The site on this target, a thioesterase domain-containing protein from Alphaproteobacteria, poses two chemical problems. An exposed strand edge offers backbone groups that need hydrogen-bond partners, while the neighbouring helical surface mixes small nonpolar residues with polar ones. All structures here are predictions, and effects on binding are inferred from the modelled interfaces rather than measured.

Target sequence: MNTESSLKEIFAKAKKMLEPSVISSYIPYTKKTGITFFLNQNKFCVKLKYSNNLIGNPINNVLHGGVIVALLQNTAQFYVVWEKNLDYVPSIIDISVNFLRKGRDVDTFAEAIIIKDGKRVVNVDAKAWHEDKLRPIASASMNFLCEINE

Starting binder, 66 residues: GIYIFLQPLDDDNYLLIIFDDKTNTLRIRIVPKNSKEFRRLRKKARIVDDEDGYDFFYQVFYVFKQ

Folding the sequences together gives this model.
């Protein structure tokens, strides 16, 4: 079974079930890292389950900055898949991240919003937080290349 | 200050990673090896190879390989 065919089936299954965790359980990176997609009141949401291997600085138990980047990127990328009902994964062009607060040794949540739904380029913002969505630990702006159906 | 890193991505490209520690901002994009921009950057950027596991540059590599 080729990877592209299996991915289309997984995206379709997840959407039909209204259960984006089907996607996060299938993608090796999100599965390995402990990233889960879910719906909260019909809104696409993302959780990073804390585990000790996500710590970048063990002296003060700060989450690895690269893990925070990966969380934000995966949140935005698969939000675009979900929101636009895509059957493929759009390519990332670039990311700009603001690290706002210390990432602590607890679970992290993230959400994204499409800022501009362009012809080939989709601009997406995302933020990550622990307990208070109004006090994010990081925010990001990203551009994705989306194919135009022919 | 401003910290500029170049990490190999594939045969034709590097990841350009720019960190500003005064604003705690990080920008990442792809730069082709055959570009004028790459030639200028390699003179002032630090070349970074991957380490294993969850090293920051290894995580960035995987983000752009998805």
């Amino acid at each position: 079974m080729n990877t592209e065919s299996s991915l289309k089936e997984i995206f379709a299954k997840a959407k039909k079930m209204l259960e984006p965790s089907v996607i996060s359980s299938y993608i090796p990176y999100t599965k390995k890292t402990g990233i889960t997609f879910f719906l909260n009141q019909n809104k696409f949401c993302v959780k990073l389950k804390y585990s000790n291997n996500l710590i970048g600085n063990p002296i003060n138990n700060v989450l690895h900055g690269g893990v925070i980047v990966a969380l934000l990127q995966n949140t935005a990328q698969f939000y675009v898949v979900w929101e636009k009902n895509l059957d493929y994964v759009p390519s990332i062009i670039d990311i700009s991240v603001n690290f706002l607060r210390k990432g602590r040794d607890v679970d992290t949540f993230a959400e994204a919003i499409i800022i501009k739904d362009g012809k080939r380029v989709v601009n997406v913002d995302a933020k990550a937080w622990h307990e208070d969505k109004l006090r994010p630990i990081a925010s990001a702006s990203m551009n994705f290349l989306c194919e135009i159906n022919e | 200050g401003i910290y500029i890193f170049l990490q190999p991505l594939d045969d034709d490209n590097y990841l350009l990673i720019i960190f500003d520690d005064k604003t705690n901002t990080l920008r990442i994009r792809i730069v082709p090896k055959n570009s004028k921009e790459f030639r200028r950057l390699r003179k002032k950027a630090r070349i970074v190879d991957d380490e294993d596991g969850y090293d920051f540059f290894y995580q960035v590599f995987y983000v752009f390989k998805q």

The binder initially pairs its third strand with target I95, V97 and F99, and lays its second helix against target Y29 and the stretch from H64 to Q73. Each mutant is compared with the parent sequence, the best design up to that point.

## Mutant 1

Changing R to G at position 27, Y to I at 54 and F to M at 64 is predicted to be very damaging. G27 only grazes target S96, I54 loses the hydrogen bond to target H64, and M64 retains little of the phenyl ring's packing on target I92, D94 and I95. The binder shifts, with no single mutation clearly responsible.

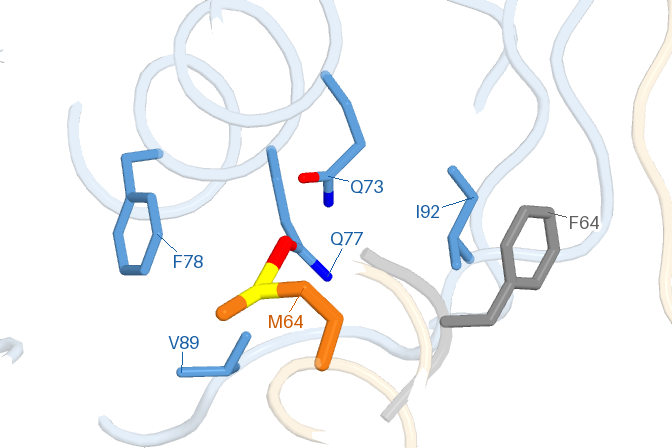
F to M at 64 near target Q73 and I92, with the old binder overlaid on the new pose (old side chain gray, new orange, target blue). These views use one predicted model apiece and draw its polar contacts as dashes; the discussion ignores those that don't recur across predictions.

## Mutant 2

N to W at position 24, Y to F at 54 and D to E at 55 are predicted to be tolerated. W24 keeps the bond to target F99, which needs only backbone atoms. The binder moves, losing hydrogen bonds to target H64 and Y29 but gaining possibly compensating packing on V67, V69 and Q73. The parent sequence stays.

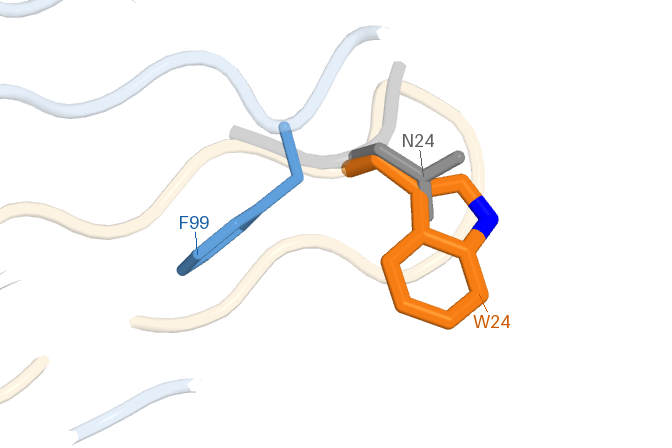
N to W at 24 beside target F99.

## Mutant 3

With Y to D at position 54, Y to N at 62 and V to I at 63, the binder is predicted to bind more tightly. I63 extends valine's contacts with target A70 and Q73 to V69 and I92. Its extra carbon plausibly fills nonpolar space, outweighing the lost bond from position 54 to target H64 and lost packing from 62 on target Y29. All three mutations enter the parent sequence.

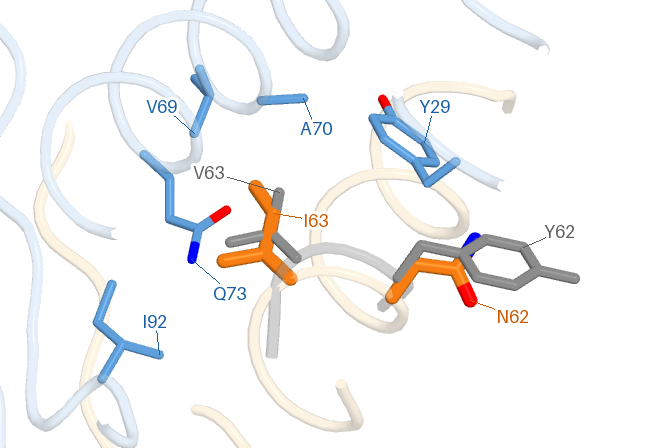
V to I at 63 and Y to N at 62, with target Y29, V69, A70, Q73 and I92.

## Mutant 4

L to A at position 26, I to V at 28 and R to Y at 29 are predicted to be severely damaging. No reliable complex emerges. L26 and I28 cover target F99 and I95 in the parent sequence, so shortening both may leave the paired strands poorly supported.

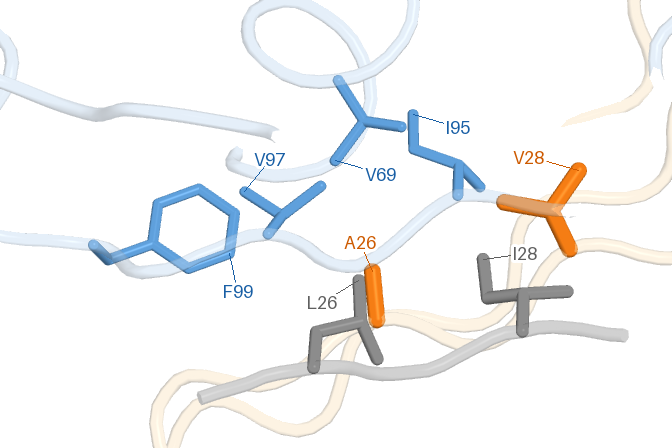
L to A at 26 and I to V at 28, near target I95, V97 and F99.

## Mutant 5

Weaker binding is predicted for F to Y at position 19, F to K at 56 and I to A at 63. Y19 leaves target F99, and A63 keeps only target Q73 of its former partners. K56 hydrogen-bonds to the target N53 backbone, but the new polar contacts apparently cannot replace the lost nonpolar packing.

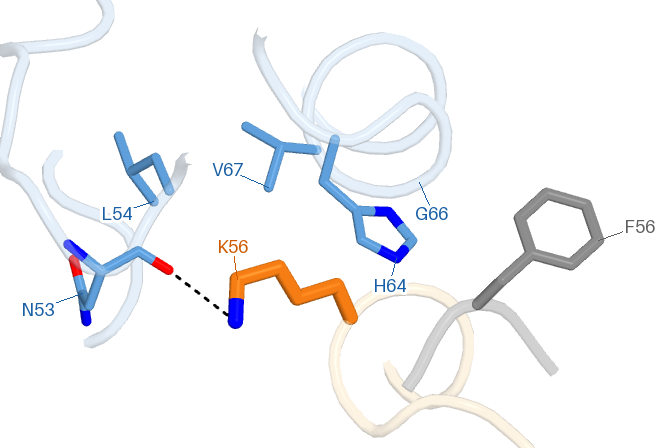
F to K at 56 near target N53, L54, H64 and V67, with the old binder overlaid on the new pose.

## Mutant 6

The pair T to Q at position 25 and Q to K at 66 is predicted to bind much more weakly. Q25 gains a hydrogen bond to target N98, but terminal K66 loses glutamine's bond to target Q77 and the binder shifts. Lysine cannot accept hydrogen bonds as an amide can, which may contribute.

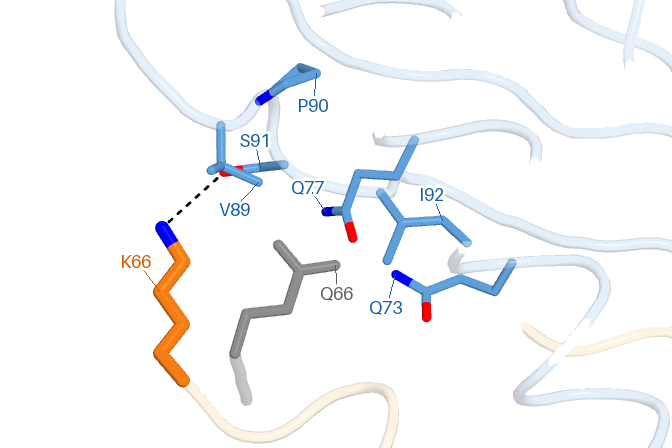
Q to K at 66 near target Q77 and S91.

## Mutant 7

L to S at position 26, Q to L at 59 and F to R at 64 are predicted to be highly damaging. The binder's placement becomes uncertain. Two hydrophobic groups, facing target F99 and I92, turn polar, and leucine cannot reproduce the hydrogen bond from Q59 to target Y29.

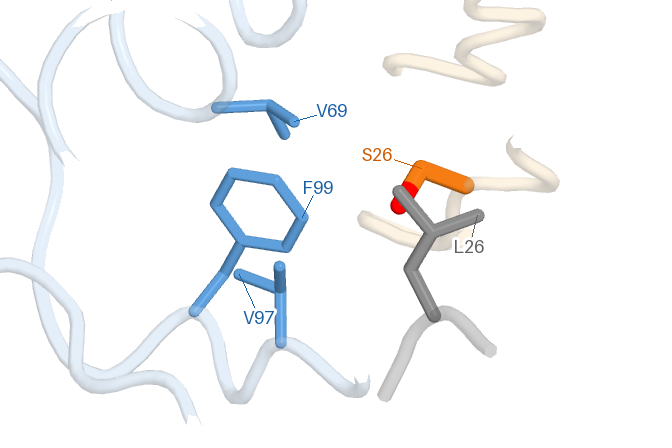
L to S at 26 near target V97 and F99.

## Mutant 8

Far weaker binding is expected from N to Y at position 24, D to A at 55 and F to Y at 56. No dependable arrangement is found. Since position 24 has accepted tryptophan, suspicion falls on the helix, where D55 meets target H64 and an added hydroxyl at 56 might crowd target G66.

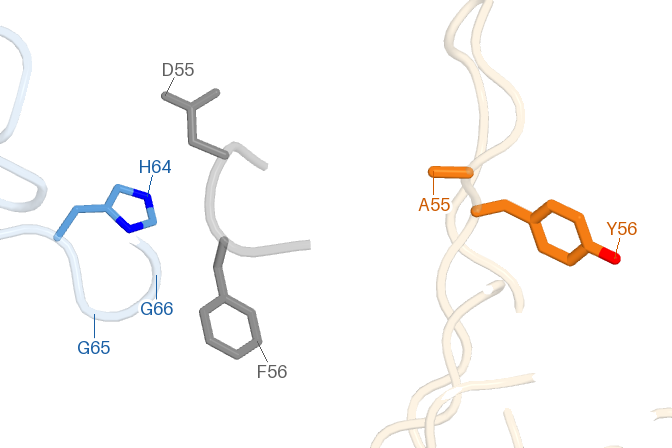
F to Y at 56 and D to A at 55, overlaid on the earlier pose beside target H64 and G66.

## Mutant 9

Q to H at position 59 with V to I at 60 is predicted to be advantageous. H59 preserves the hydrogen bond to target Y29 and adds ring packing on Y29 and V67. I60 reaches target V69, where valine made no lasting contact. These gains seem to outweigh small packing losses at binder positions 63 and 64, and both mutations join the parent sequence.

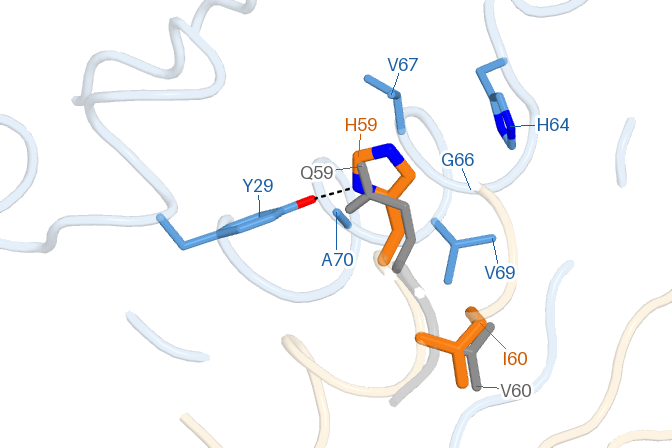
Q to H at 59 and V to I at 60, with target Y29, G66, V67 and V69.

## Mutant 10

L to E at position 26, R to F at 27 and I to L at 60 are predicted to weaken binding sharply. The complex is poorly defined. Burying a carboxylate against target F99 is a plausible cause, although the contacts with target S96 and V69 are altered too.

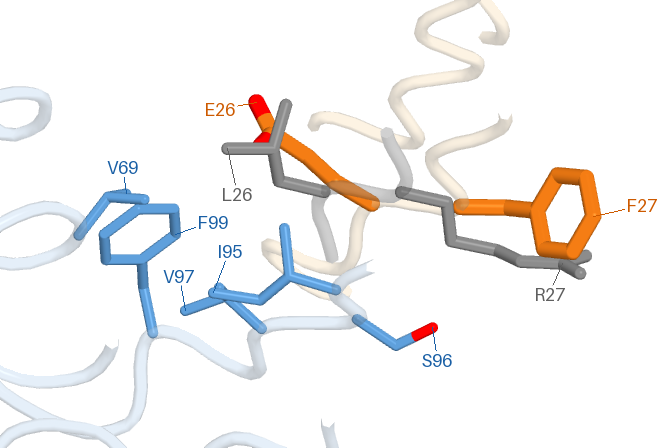
L to E at 26 and R to F at 27, overlaid on the earlier pose near target S96 and F99.

## Mutant 11

Combining D to S at position 21, I to V at 28 and D to H at 55 is predicted to be very damaging. No credible binding mode remains. The former contacts explain little: loop residue D21 has no steady target partner, and valine retains the backbone that pairs with target I95.

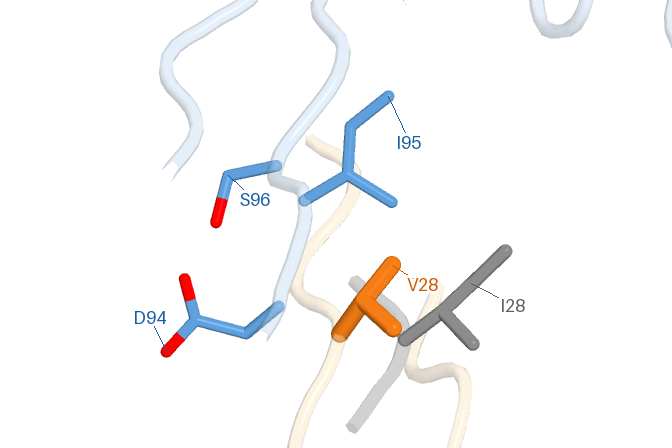
I to V at 28, overlaid on the earlier pose beside target I95.

## Mutant 12

E to D at position 51, D to H at 55 and F to Y at 61 are predicted to be tolerated. Positions 51 and 61 make no lasting target contact before or after, and H55 merely loosens the contact with target H64. The parent sequence is kept.

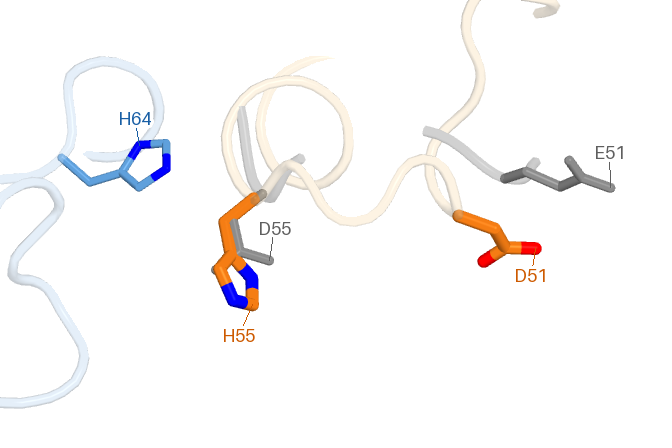
D to H at 55 and E to D at 51, with target H64.

## Mutant 13

Predicted binding is essentially unchanged by I to V at position 28 and E to D at 51, so neither is adopted. V28 still bonds to and rests against target I95. With H55 also tolerated, mutant 11's decline probably reflects S21 or the combination.

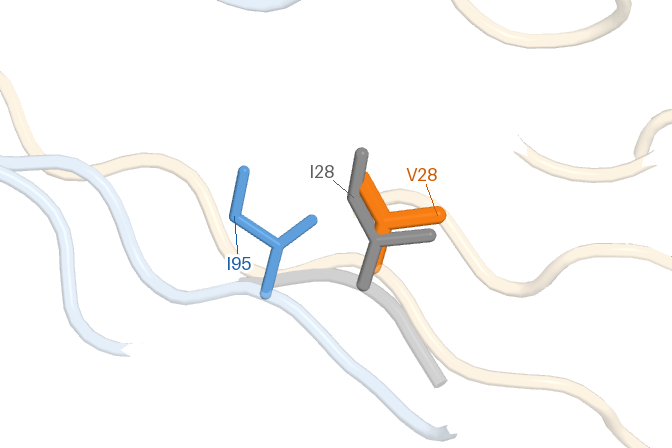
I to V at 28 beside target I95.

## Mutant 14

F to Y at position 19, Y to F at 58 and I to T at 63 are predicted to be severely damaging. The binder finds no well-defined position. Hydroxyls are added where F19 meets target F99 and I63 meets target V69 and A70. As in mutant 5, the effects at 19 and 63 cannot be separated.

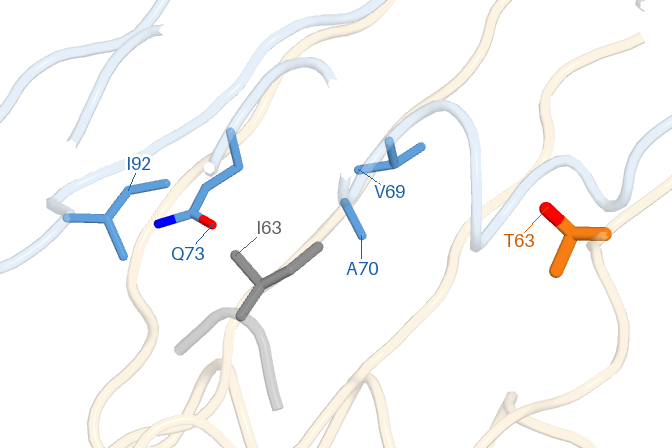
I to T at 63, overlaid on the earlier pose near target V69, A70 and Q73.

## Mutant 15

The mutant with L to F at position 26 and Y to I at 58 is predicted to bind far more weakly. Its placement is unreliable. Phenylalanine may be too bulky beside target F99, though Y58, which only brushes target Y29 and K32, could support the binder's fold.

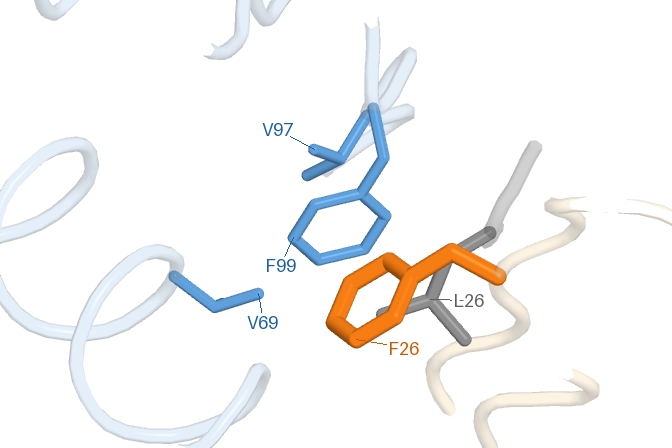
L to F at 26 near target V69, V97 and F99.

## Mutant 16

K to I at position 44, D to P at 49 and D to H at 55 are predicted to be neutral. The first two lie outside the interface, while H55 exchanges target H64 for target I55. The parent sequence stands.

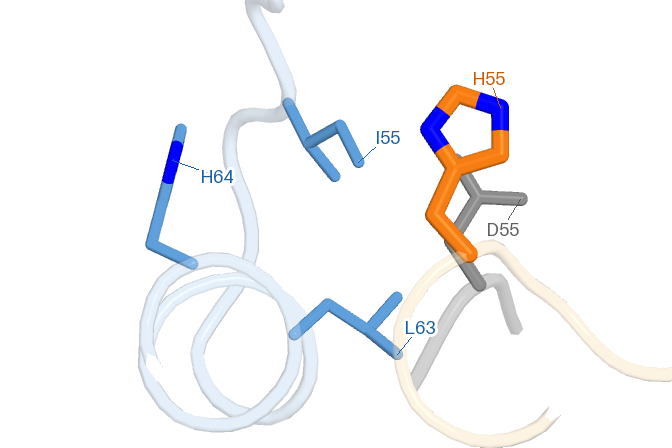
D to H at 55 near target I55 and H64.

## Mutant 17

A large loss of affinity is predicted for R to K at position 27 with D to M at 55. No trustworthy complex forms. Lysine keeps the charge but may not match arginine's packing on target S96; the contacts leave the cause unresolved.

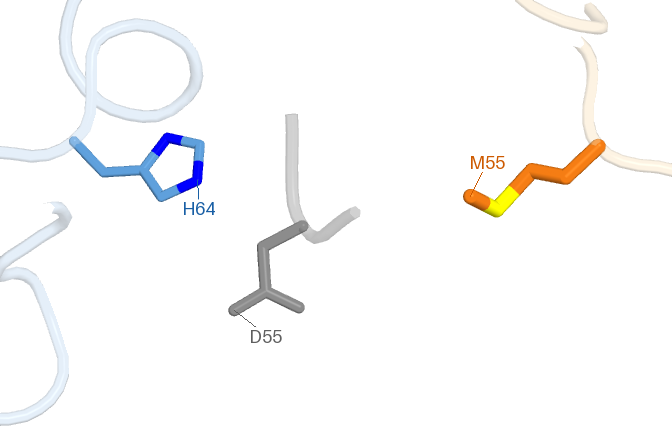
D to M at 55, overlaid on the earlier pose beside target H64.

## Mutant 18

I to V at position 28, K to E at 36 and D to F at 55 are predicted to be tolerated, and are not retained. V28 again holds target I95, and E36 is off the interface. F55 settles on target I55 and G56, perhaps offsetting the lost bond from binder F56 to target H64.

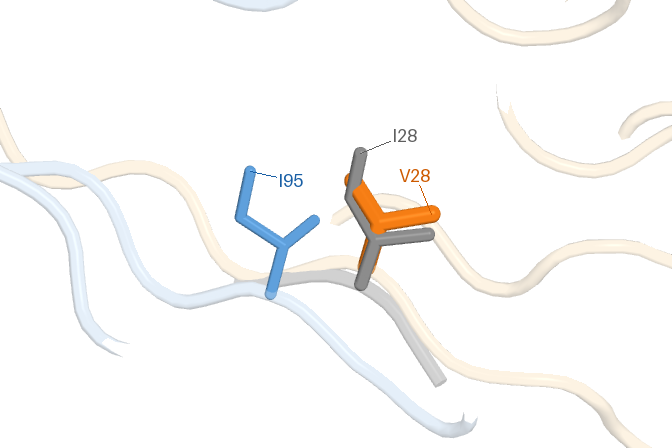
I to V at 28 against target I95.

## Final design and site preferences

Mutant 9 is the best design overall, carrying D54, H59, I60, N62 and I63. Its interface is modelled with confidence, and it is predicted to bind much more tightly than the starting binder.

Final sequence: GIYIFLQPLDDDNYLLIIFDDKTNTLRIRIVPKNSKEFRRLRKKARIVDDEDGDDFFYHIFNIFKQ

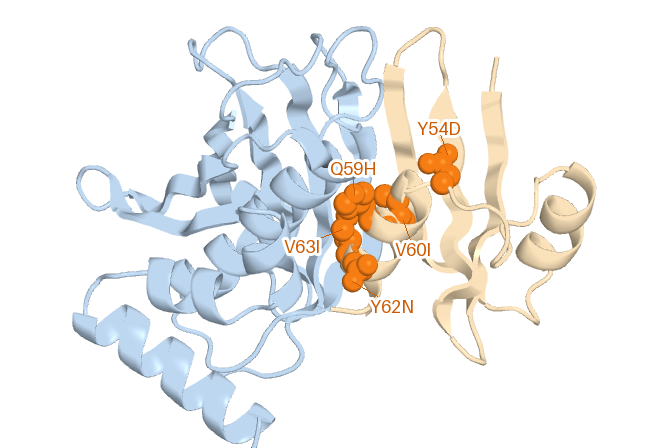
The final complex, target pale blue and binder pale orange, with mutated side chains as orange spheres.

The predictions favor backbone pairing from binder positions 24, 26 and 28 to target F99, V97 and I95, backed by F19, L26 and either isoleucine or valine at 28. On the helix, they favor F56 against target G66, a hydrogen-bonding ring at 59 for target Y29, isoleucines at 60 and 63 over target V69 and A70, and F64 on target I92 and I95. Positions 24 and 55 can accept larger residues, at least in some combinations.

The predictions argue against small or polar replacements for the hydrophobic contacts, and against altering L26, R27 or Q66. Because every mutant carries several mutations, these individual preferences remain inferences.